Target, fluoroacetyl-CoA thioesterase from bacteria: MSVTVGSKGRAACVVNDQNTAAAVGSGLLPVFATPQMIALMENAAVDATQASLEEGQGTVGTRLDVSHDAATPVGMQVWAEAEVTAVDGRKLTFAVTAYDETGPIGKGTHERFIIQNDKFLAKAQGKKKGN

Starting antibody Fv: VH: EVKLLESGGGLVQPGGSQKLSCAASGFTFSDYYMSWVRQAPGKGLEWIGEINKDGSWTNYTPSLKDKFIISRDNAKNTLYLQMSKVRSEDTALYYCARGKARTMDYWGQGTTLTVSS VL: DIVMTQAAFSNPVTLGTSASISCRSSKSVQNNNGDNYLYWYLQKPGQSPQLLIYQASYRASGVPDRFSSSGSGTDFTLRISRVEAEDVGVYYCAQFMRMLYTFGGGTKLEIK

Backbone model:
């Protein structure tokens, strides 16, 4: 199986006391945190592609260029959509958009790289042994 | 008041085509994803697929992908289900439903399609 | 594919007592952030389905607080306290992982 241009994914959550800017330290107000919107966009990109990968593969994020254009209060649902716009070997490019119950709240582009999960993790963990 | 009204059901011969409609009122239709769900007599619910707000993409249950085409006309507040090469197992009550954030928060009353020779 | 399993019937209940309805998925419906893509719907006799619970634990608008849901990953329970006559119907769990909705077979709640 292989990832194709046009593949789509989605992710959703509810804004709560743990994912606000105040709670995660990205700002002072109890509104949906920009880093958490980005995490939701990444989750949507994983959702768009994971079923098309071989067993033992995954993707890791390498770049984000997004805007967070509207605030969302605690208690509202938020969700993100991702669509694959380019496939270049192991590099995947996505269009990502986030919404709350009233409309769009952010958008942009995202890049991920196909990896072998065990090899990638072992390489990262190997940094601790090399000290 | 939110309303969804399906129509276009009835009796169809095997191998035929049929187009179902879902008329929406009482909310801003273009703000919602729309789904089709069917229920065969005496059976549970089966999700057919969905369409996004502007109709730029659709998503289907894989086994049904080649049989059904979901479309929408936001100027007419209408959702459509085009069916081709219908078979007896397509006999069901067909619901439309609106959605946000992966929910189907309001469902129509359904329209019955009966496939028989 | 994720298969959602429900018993076809709950034990018949006396009005005013509690009922529990179970749902099991063949694979986790929890994402990496801990969100459970698990939904509960009620189809009352002769009616279309209505949303009760979204994302495993949130009540939809207008749903009484005697409806609650618990569980995560693969095992979920819908609980109805103080069952009323209007609660009769078929309860469906549904999941949405990997861009695919699948429903359980439904559990019929019966009143003694």
């Amino acid at each position: 199986m292989s990832v194709t241009v046009g593949s789509k994914g989605r992710a959703a959550c509810v804004v709560n006391d743990q994912n606000t800017a105040a709670a995660v330290g990205s700002g002072l107000l109890p509104v949906f945190a920009t880093p958490q919107m980005i995490a939701l966009m990444e989750n949507a990109a994983v959702d768009a592609t994971q079923a098309s990968l071989e067993e033992g593969q995954g993707t890791v994020g390498t770049r984000l260029d997004v805007s967070h254009d509207a605030a969302t209060p605690v208690g509202m649902q938020v969700w993100a959509e991702a669509e694959v716009t380019a496939v270049d070997g192991r590099k995947l490019t996505f269009a990502v958009t986030a919404y709350d119950e009233t409309g769009p709240i952010g958008k942009g582009t995202h890049e991920r790289f196909i990896i072998q999960n065990d090899k990638f993790l072992a390489k990262a963990q190997g940094k601790k042994k090399g000290n | 008041e939110v309303k969804l009204l399906e129509s276009g059901g009835g009796l169809v011969q095997p191998g035929g085509s049929q187009k179902l409609s879902c008329a929406a009122s009482g909310f801003t239709f273009s703000d919602y994803y729309m789904s089709w769900v069917r229920q065969a007599p005496g059976k549970g619910l089966e999700w057919i697929g969905e369409i996004n707000k502007d109709g730029s993409w659709t998503n289907y249950t894989p086994s049904l992908k080649d049989k059904f085409i979901i479309s929408r006309d936001n100027a007419k507040n209408t959702l459509y289900l085009q069916m081709s090469k219908v078979r007896s197992e397509d006999t069901a009550l067909y619901y439309c439903a609106r959605g946000k954030a992966r929910t189907m928060d309001y469902w129509g009353q359904g329209t019955t399609l009966t496939v028989s020779s | 594919d994720i298969v959602m399993t429900q018993a076809a019937f709950s034990n018949p209940v006396t009005l005013g007592t509690s009922a529990s309805i179970s749902c099991r998925s063949s694979k986790s419906v929890q994402n990496n952030n801990g969100d459970n893509y698990l939904y509960w719907y009620l189809q009352k006799p002769g009616q279309s389905p209505q949303l009760l619970i979204y994302q495993a634990s949130y009540r939809a608008s207008g749903v009484p607080d005697r409806f609650s849901s618990s569980g995560s990953g693969t095992d979920f329970t819908l609980r109805i306290s103080r069952v009323e006559a209007e609660d009769v119907g078929v309860y469906y769990c549904a999941q949405f992982m990997r861009m695919l909705y699948t429903f359980g077979g439904g559990t019929k709640l019966e009143i003694k």

The site centers on target strands carrying Lys8 through Val14, Gln77, Trp79 and Glu81, bordered by loops and a helix bearing Asp47. Binder residues are prefixed H: (heavy chain) or L: (light chain), target residues have no prefix, and numbering is sequential along each chain. All structures and binding outcomes here are computer predictions, not measurements.

Does the mutant with H:Glu50 to Trp, H:Lys100 to His and L:Tyr58 to Trp show enhanced predicted affinity over the starting design?

Result: No, greatly diminished. Originally, H:Glu50 forms a salt bridge with Arg10, H:Lys100 lies against Trp79 and hydrogen-bonds to the Glu101 backbone, and L:Tyr58 rests on Val14. The mutant cannot be placed reliably, so losing the charge pair is only one possible cause.

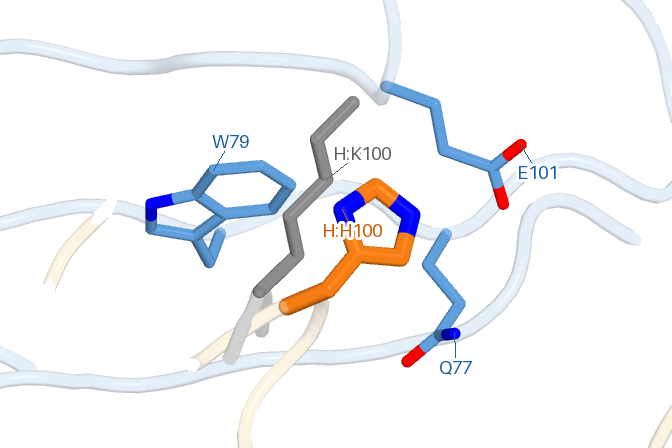
H:Lys100 to His is overlaid on the earlier pose near Gln77, Trp79 and Glu101, with the old side chain gray, the new one orange and target residues blue. Only one of the repeated predictions is pictured each time, with dashes for its possible hydrogen bonds; the discussion ignores those that don't recur across predictions.

Which better describes the mutant with H:Lys100 to Phe, L:Tyr37 to Trp and L:Tyr54 to Asn: a stronger binder than the running best, or a weaker one?

Result: A weaker one, as modelled. The mutations replace the side chains that hydrogen-bond to the backbones of Glu101 (H:Lys100) and Ala12 (L:Tyr37), along with the framework ring against Gln77 (L:Tyr54). Any of these could matter, but the new arrangement is too uncertain to tell.

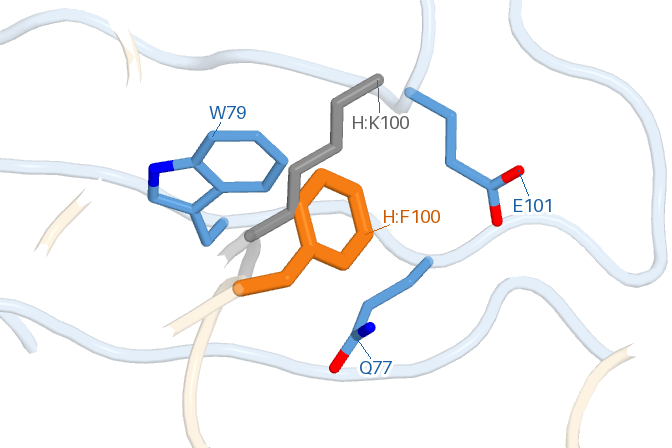
H:Lys100 to Phe is shown with Gln77, Trp79 and Glu101.

Would L:Asp35 to Tyr leave the antibody binding any differently from the running best?

Result: Yes, far more weakly, by prediction. The aspartate, in CDR-L1, sits against Cys13. A bulky ring may be hard to accommodate in these surroundings, though no dependable structure emerges to confirm that.

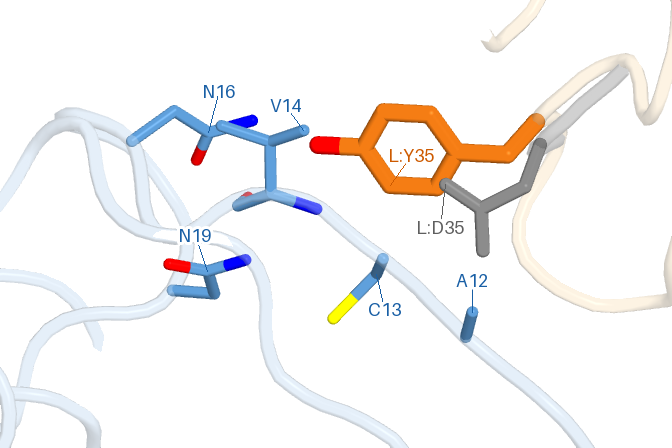
L:Asp35 to Tyr is overlaid on the earlier pose near Ala12, Cys13 and Asn19.

Would the mutant with H:Arg102 to Thr and L:Asp35 to Tyr outcompete the running best for the target?

Result: Yes, plausibly, and by a wide predicted margin. In CDR-H3, H:Arg102 presses against Arg10 and Ala12, whereas threonine only grazes them. L:Tyr35 keeps the Cys13 contact and adds a hydrogen bond to Asn19. Elsewhere, H:Tyr33 gains a hydrogen bond to Trp79, and L:Tyr54 reaches Val14.

The same tyrosine fares badly alone, so the threonine makes the difference between these two mutants, perhaps by removing bulk and positive charge beside Arg10. Whether it would help without the tyrosine is untested. Both mutations are carried forward.

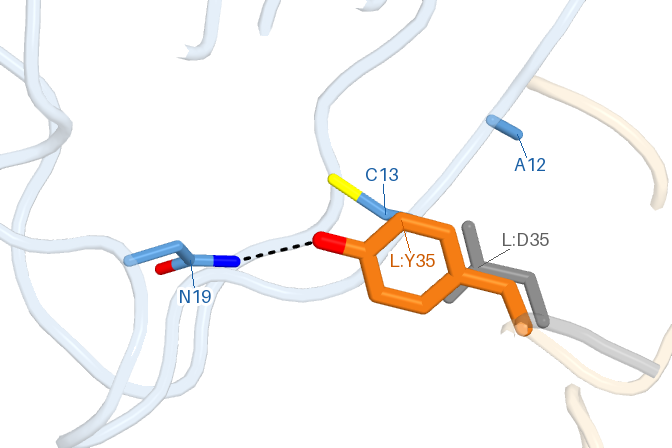
L:Asp35 to Tyr is shown with Ala12, Cys13 and Asn19.

Rank the mutant with H:Lys53 to Arg, H:Ala101 to Tyr and L:Tyr54 to Trp against the running best: which binds more strongly?

Result: The running best is predicted to. H:Arg53 gives up the lysine's contact with Tyr99. H:Tyr101 spreads over Arg10, Ala12, Gln77 and Trp79 but lacks the alanine's backbone hydrogen bond to Arg10. L:Trp54 keeps Gln77 and loses Val14. The bond from L:Tyr35 to Asn19 also disappears, suggesting that the larger side chains disturb the wider fit.

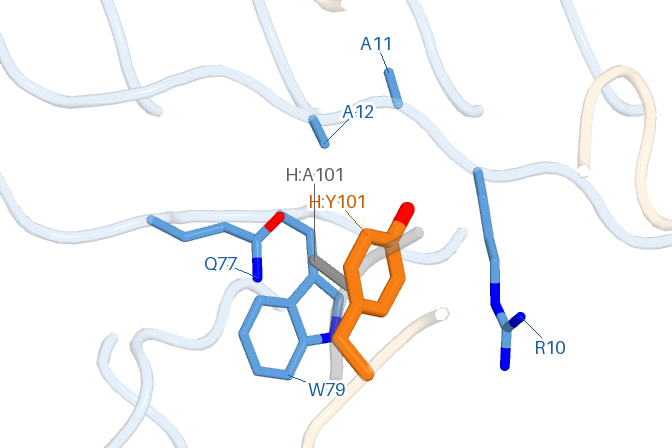
H:Ala101 to Tyr is shown with Arg10, Ala12, Gln77 and Trp79.

Does combining H:Tyr33 to His, H:Glu50 to Asn and L:Arg98 to Gln enhance affinity over the running best?

Result: No, computed affinity is sharply diminished. Beforehand, H:Tyr33 in CDR-H1 leans on Arg10 and hydrogen-bonds to Trp79 and Glu81, H:Glu50 pairs with Arg10, and L:Arg98 touches Gln50. The mutant has no trustworthy placement, but changing two partners of Arg10 at once may be costly.

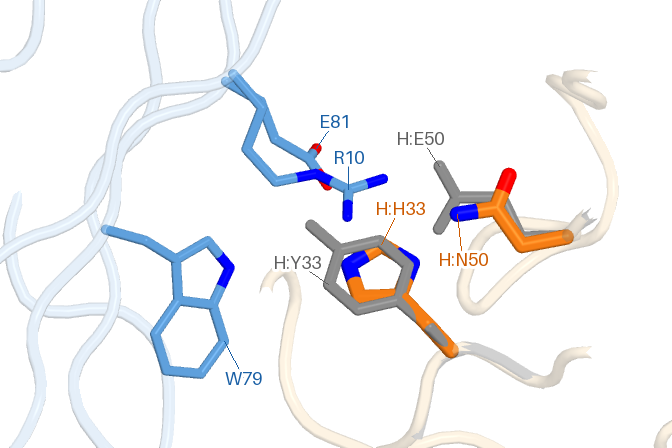
H:Tyr33 to His and H:Glu50 to Asn are overlaid on the earlier pose near Arg10, Trp79 and Glu81.

Is the mutant with H:Ala101 to Ser, H:Thr102 to Ser and H:Thr103 to Gly better described as a stronger binder than the running best, or a weaker one?

Result: A much weaker one, by prediction. H:Ala101 meets Trp79 and bonds to Arg10 through its backbone, while both threonines only skim the target. The new contacts cannot be read with confidence. Exchanging branched residues for serine and glycine might leave CDR-H3 too flexible.

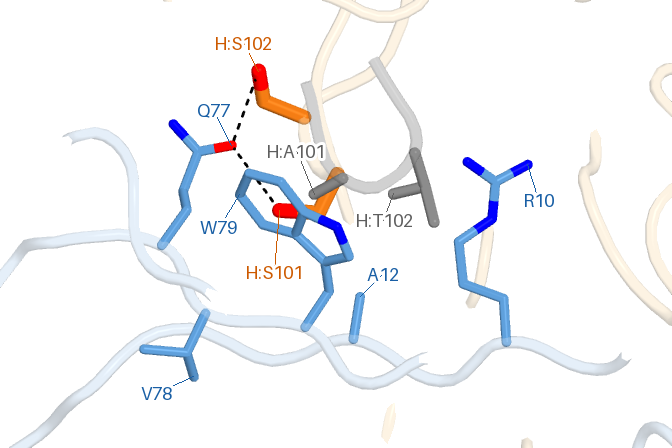
H:Ala101 to Ser and H:Thr102 to Ser are shown with Arg10, Ala12, Gln77 and Trp79.

Would H:Glu50 to Tyr make the antibody bind any differently from the running best?

Result: Yes, it is expected to bind far more weakly. Tyrosine cannot replace the salt bridge from this CDR-H2 position to Arg10, and the modelled complex becomes uncertain. All three mutants lacking the glutamate fare very badly, which suggests that its negative charge matters.

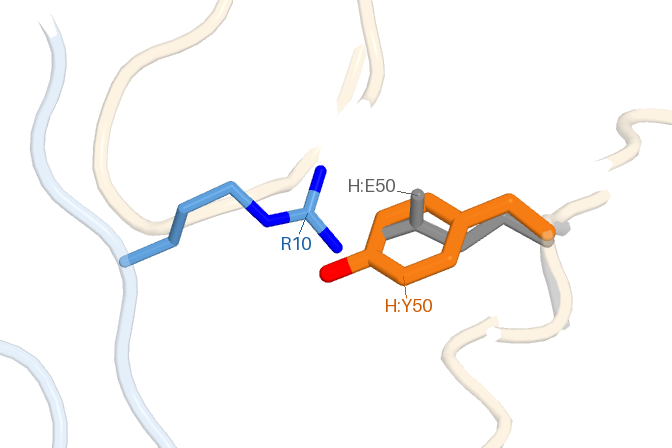
H:Glu50 to Tyr is overlaid on the earlier pose beside Arg10.

Would the H:Lys100 to Leu mutant outcompete the running best?

Result: Yes, the prediction is that it would. Leucine keeps the contacts with Trp79 and Glu101 while giving up the hydrogen bond to the Glu101 backbone. H:Ala101 now meets Gln77, and the L:Arg98 backbone bonds to Asp47. Leucine may cover the tryptophan without the cost of partly burying a charge. Histidine and phenylalanine appear here only alongside other mutations, so they cannot be judged separately. The leucine is kept.

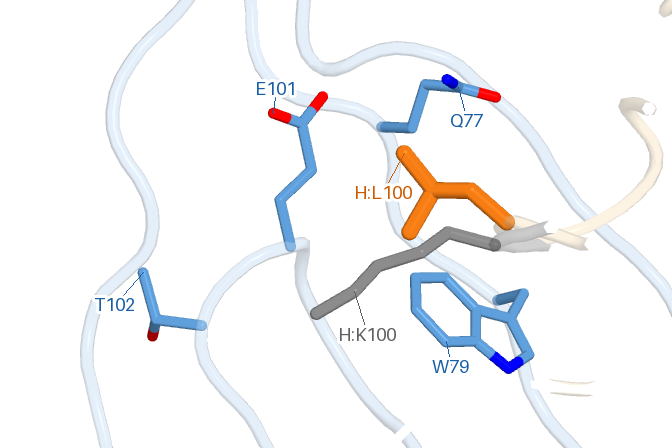
H:Lys100 to Leu is shown with Gln77, Trp79 and Glu101.

Rank L:Asn33 to Met plus L:Arg98 to Gln against the running best: which binds more strongly?

Result: Neither; they look equivalent as modelled. Where asparagine only brushes the target helix, methionine settles against Ala39, Leu40 and Asn43. In CDR-L3, however, L:Gln98 loses the arginine's Gln50 contact and its backbone bond to Asp47. A gain and a loss may cancel, and the running best is unchanged.

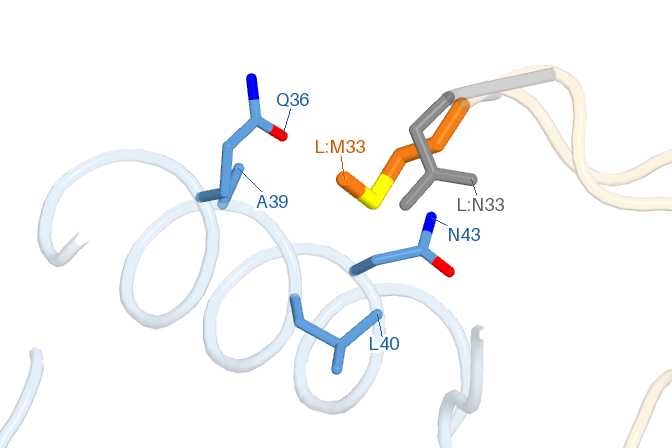
L:Asn33 to Met is shown with Gln36, Ala39, Leu40 and Asn43.

Does the mutant with H:Tyr33 to Leu, H:Ala101 to Ser and L:Tyr35 to Ile show enhanced affinity over the running best?

Result: No, predicted affinity is diminished. H:Leu33 loses the tyrosine's hydrogen bonds to Arg10, Trp79 and Glu81. H:Ser101 retains Arg10 and Trp79 but not Gln77, and L:Ile35 touches Cys13 without bonding to Asn19. The missing hydrogen bonds are a reasonable explanation, though the three effects cannot be separated.

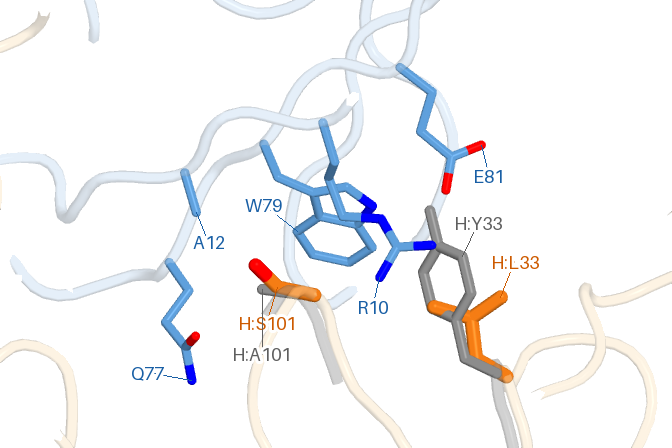
H:Ala101 to Ser and H:Tyr33 to Leu are shown with Arg10, Gln77, Trp79 and Glu81.

Which better describes H:Thr103 to Ile with L:Arg98 to Gln: a stronger binder than the running best, or a weaker one?

Result: A weaker one, as computed. Like threonine, H:Ile103 scarcely reaches Gln77. L:Gln98 again lets go of Gln50 and the bond to Asp47. H:Tyr33 also parts from Trp79, and H:Ala101 from Gln77, with no evident new contact to compensate.

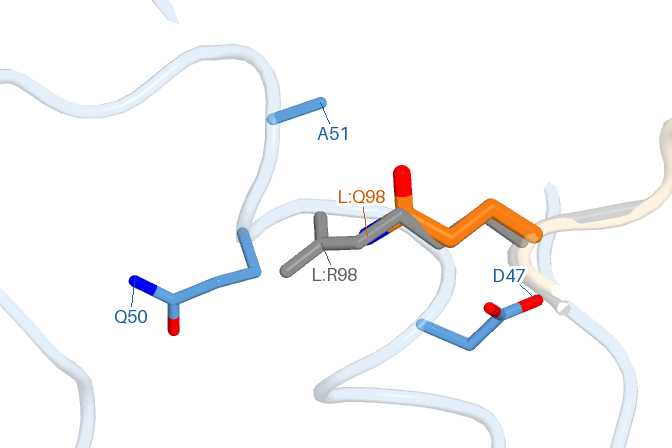
L:Arg98 to Gln is shown with Asp47, Gln50 and Ala51.

Would H:Thr103 to Ile, L:Asn33 to Met and L:Met99 to Asn together leave the antibody binding any differently from the running best?

Result: Yes, more strongly, by prediction. In CDR-L3, L:Met99 lies along Lys8, Gly9 and Arg10, whereas asparagine hydrogen-bonds to Arg10 and Asp47. An amide can both accept and donate hydrogen bonds, which may suit these oppositely charged residues. L:Met33 again covers the helix, and H:Ile103 stays at the fringe of Gln77.

H:Trp57 gains Gly9 and Arg10, although H:Tyr33 loses Trp79 and H:Ala101 its backbone bond to Arg10. No mutation here is tested alone, so the credit belongs to the combination, and all three are carried forward.

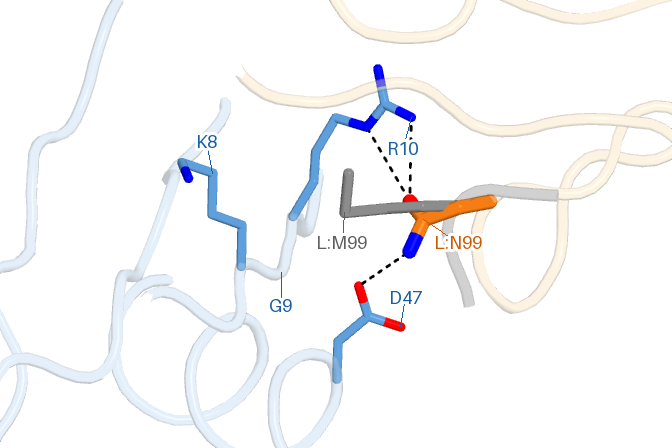
L:Met99 to Asn is shown with Lys8, Gly9, Arg10 and Asp47.

Would the H:Tyr33 to Leu mutant outcompete the running best?

Result: No, it is predicted to lose. Tyrosine rests against Arg10 and Glu81 and hydrogen-bonds to the latter, while leucine makes only glancing contact with Arg10. H:Ala101 regains its bond to Arg10 but leaves Gln77, and H:Trp57 slips off Arg10. This position seems to need the tyrosine's reach and hydroxyl, and the tyrosine stays.

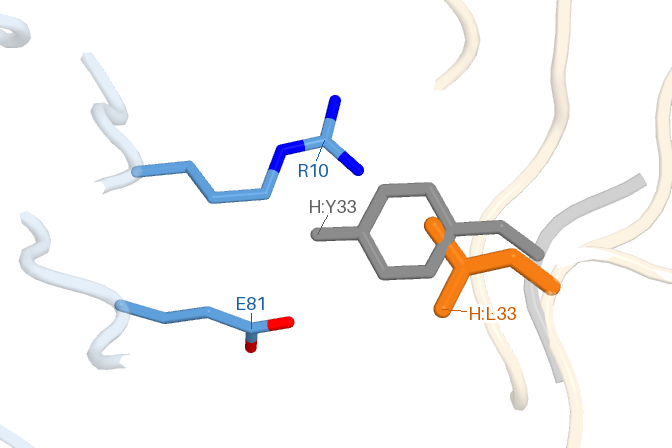
H:Tyr33 to Leu is shown with Arg10 and Glu81.

The best design overall: VH: EVKLLESGGGLVQPGGSQKLSCAASGFTFSDYYMSWVRQAPGKGLEWIGEINKDGSWTNYTPSLKDKFIISRDNAKNTLYLQMSKVRSEDTALYYCARGLATIMDYWGQGTTLTVSS VL: DIVMTQAAFSNPVTLGTSASISCRSSKSVQNNMGYNYLYWYLQKPGQSPQLLIYQASYRASGVPDRFSSSGSGTDFTLRISRVEAEDVGVYYCAQFMRNLYTFGGGTKLEIK

It carries H:Lys100 to Leu, H:Arg102 to Thr, H:Thr103 to Ile, L:Asn33 to Met, L:Asp35 to Tyr and L:Met99 to Asn. Its interface is modelled confidently, and it is predicted to bind far better than the starting design.

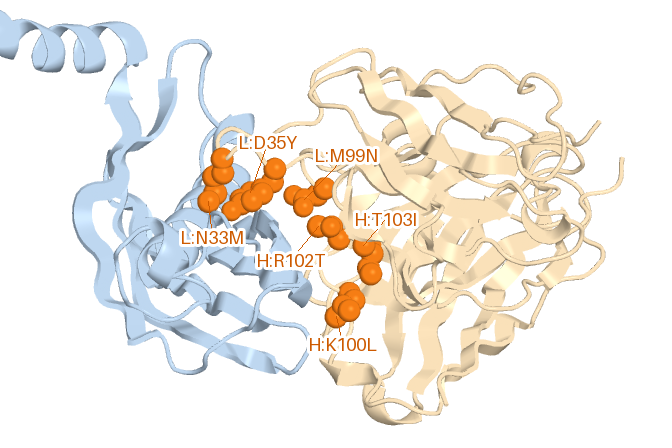
The whole final complex shows the target in pale blue and the binder in pale orange, with side chains that differ from the start as orange spheres.

The predictions favor a binder that surrounds Arg10, with an acid at H:Glu50 and aromatic rings at H:Tyr33, H:Trp57 and L:Phe96, the tyrosine also bonding to Glu81. Against Trp79, they favor nonpolar H:Leu100 beside small H:Ala101. Light-chain tyrosines line Ala12 through Val14, although L:Tyr35 succeeds only with H:Thr102 in place of arginine. Toward the helix, hydrophobic L:Met33 and polar L:Asn99 are favored as a set with H:Ile103.

The predictions argue most directly against removing the acid from H:Glu50 or shortening H:Tyr33 to leucine. With less certainty, because the evidence comes from combined mutations, they also disfavor adding several bulky side chains at once, trimming CDR-H3 to serine and glycine, and replacing L:Arg98 with glutamine.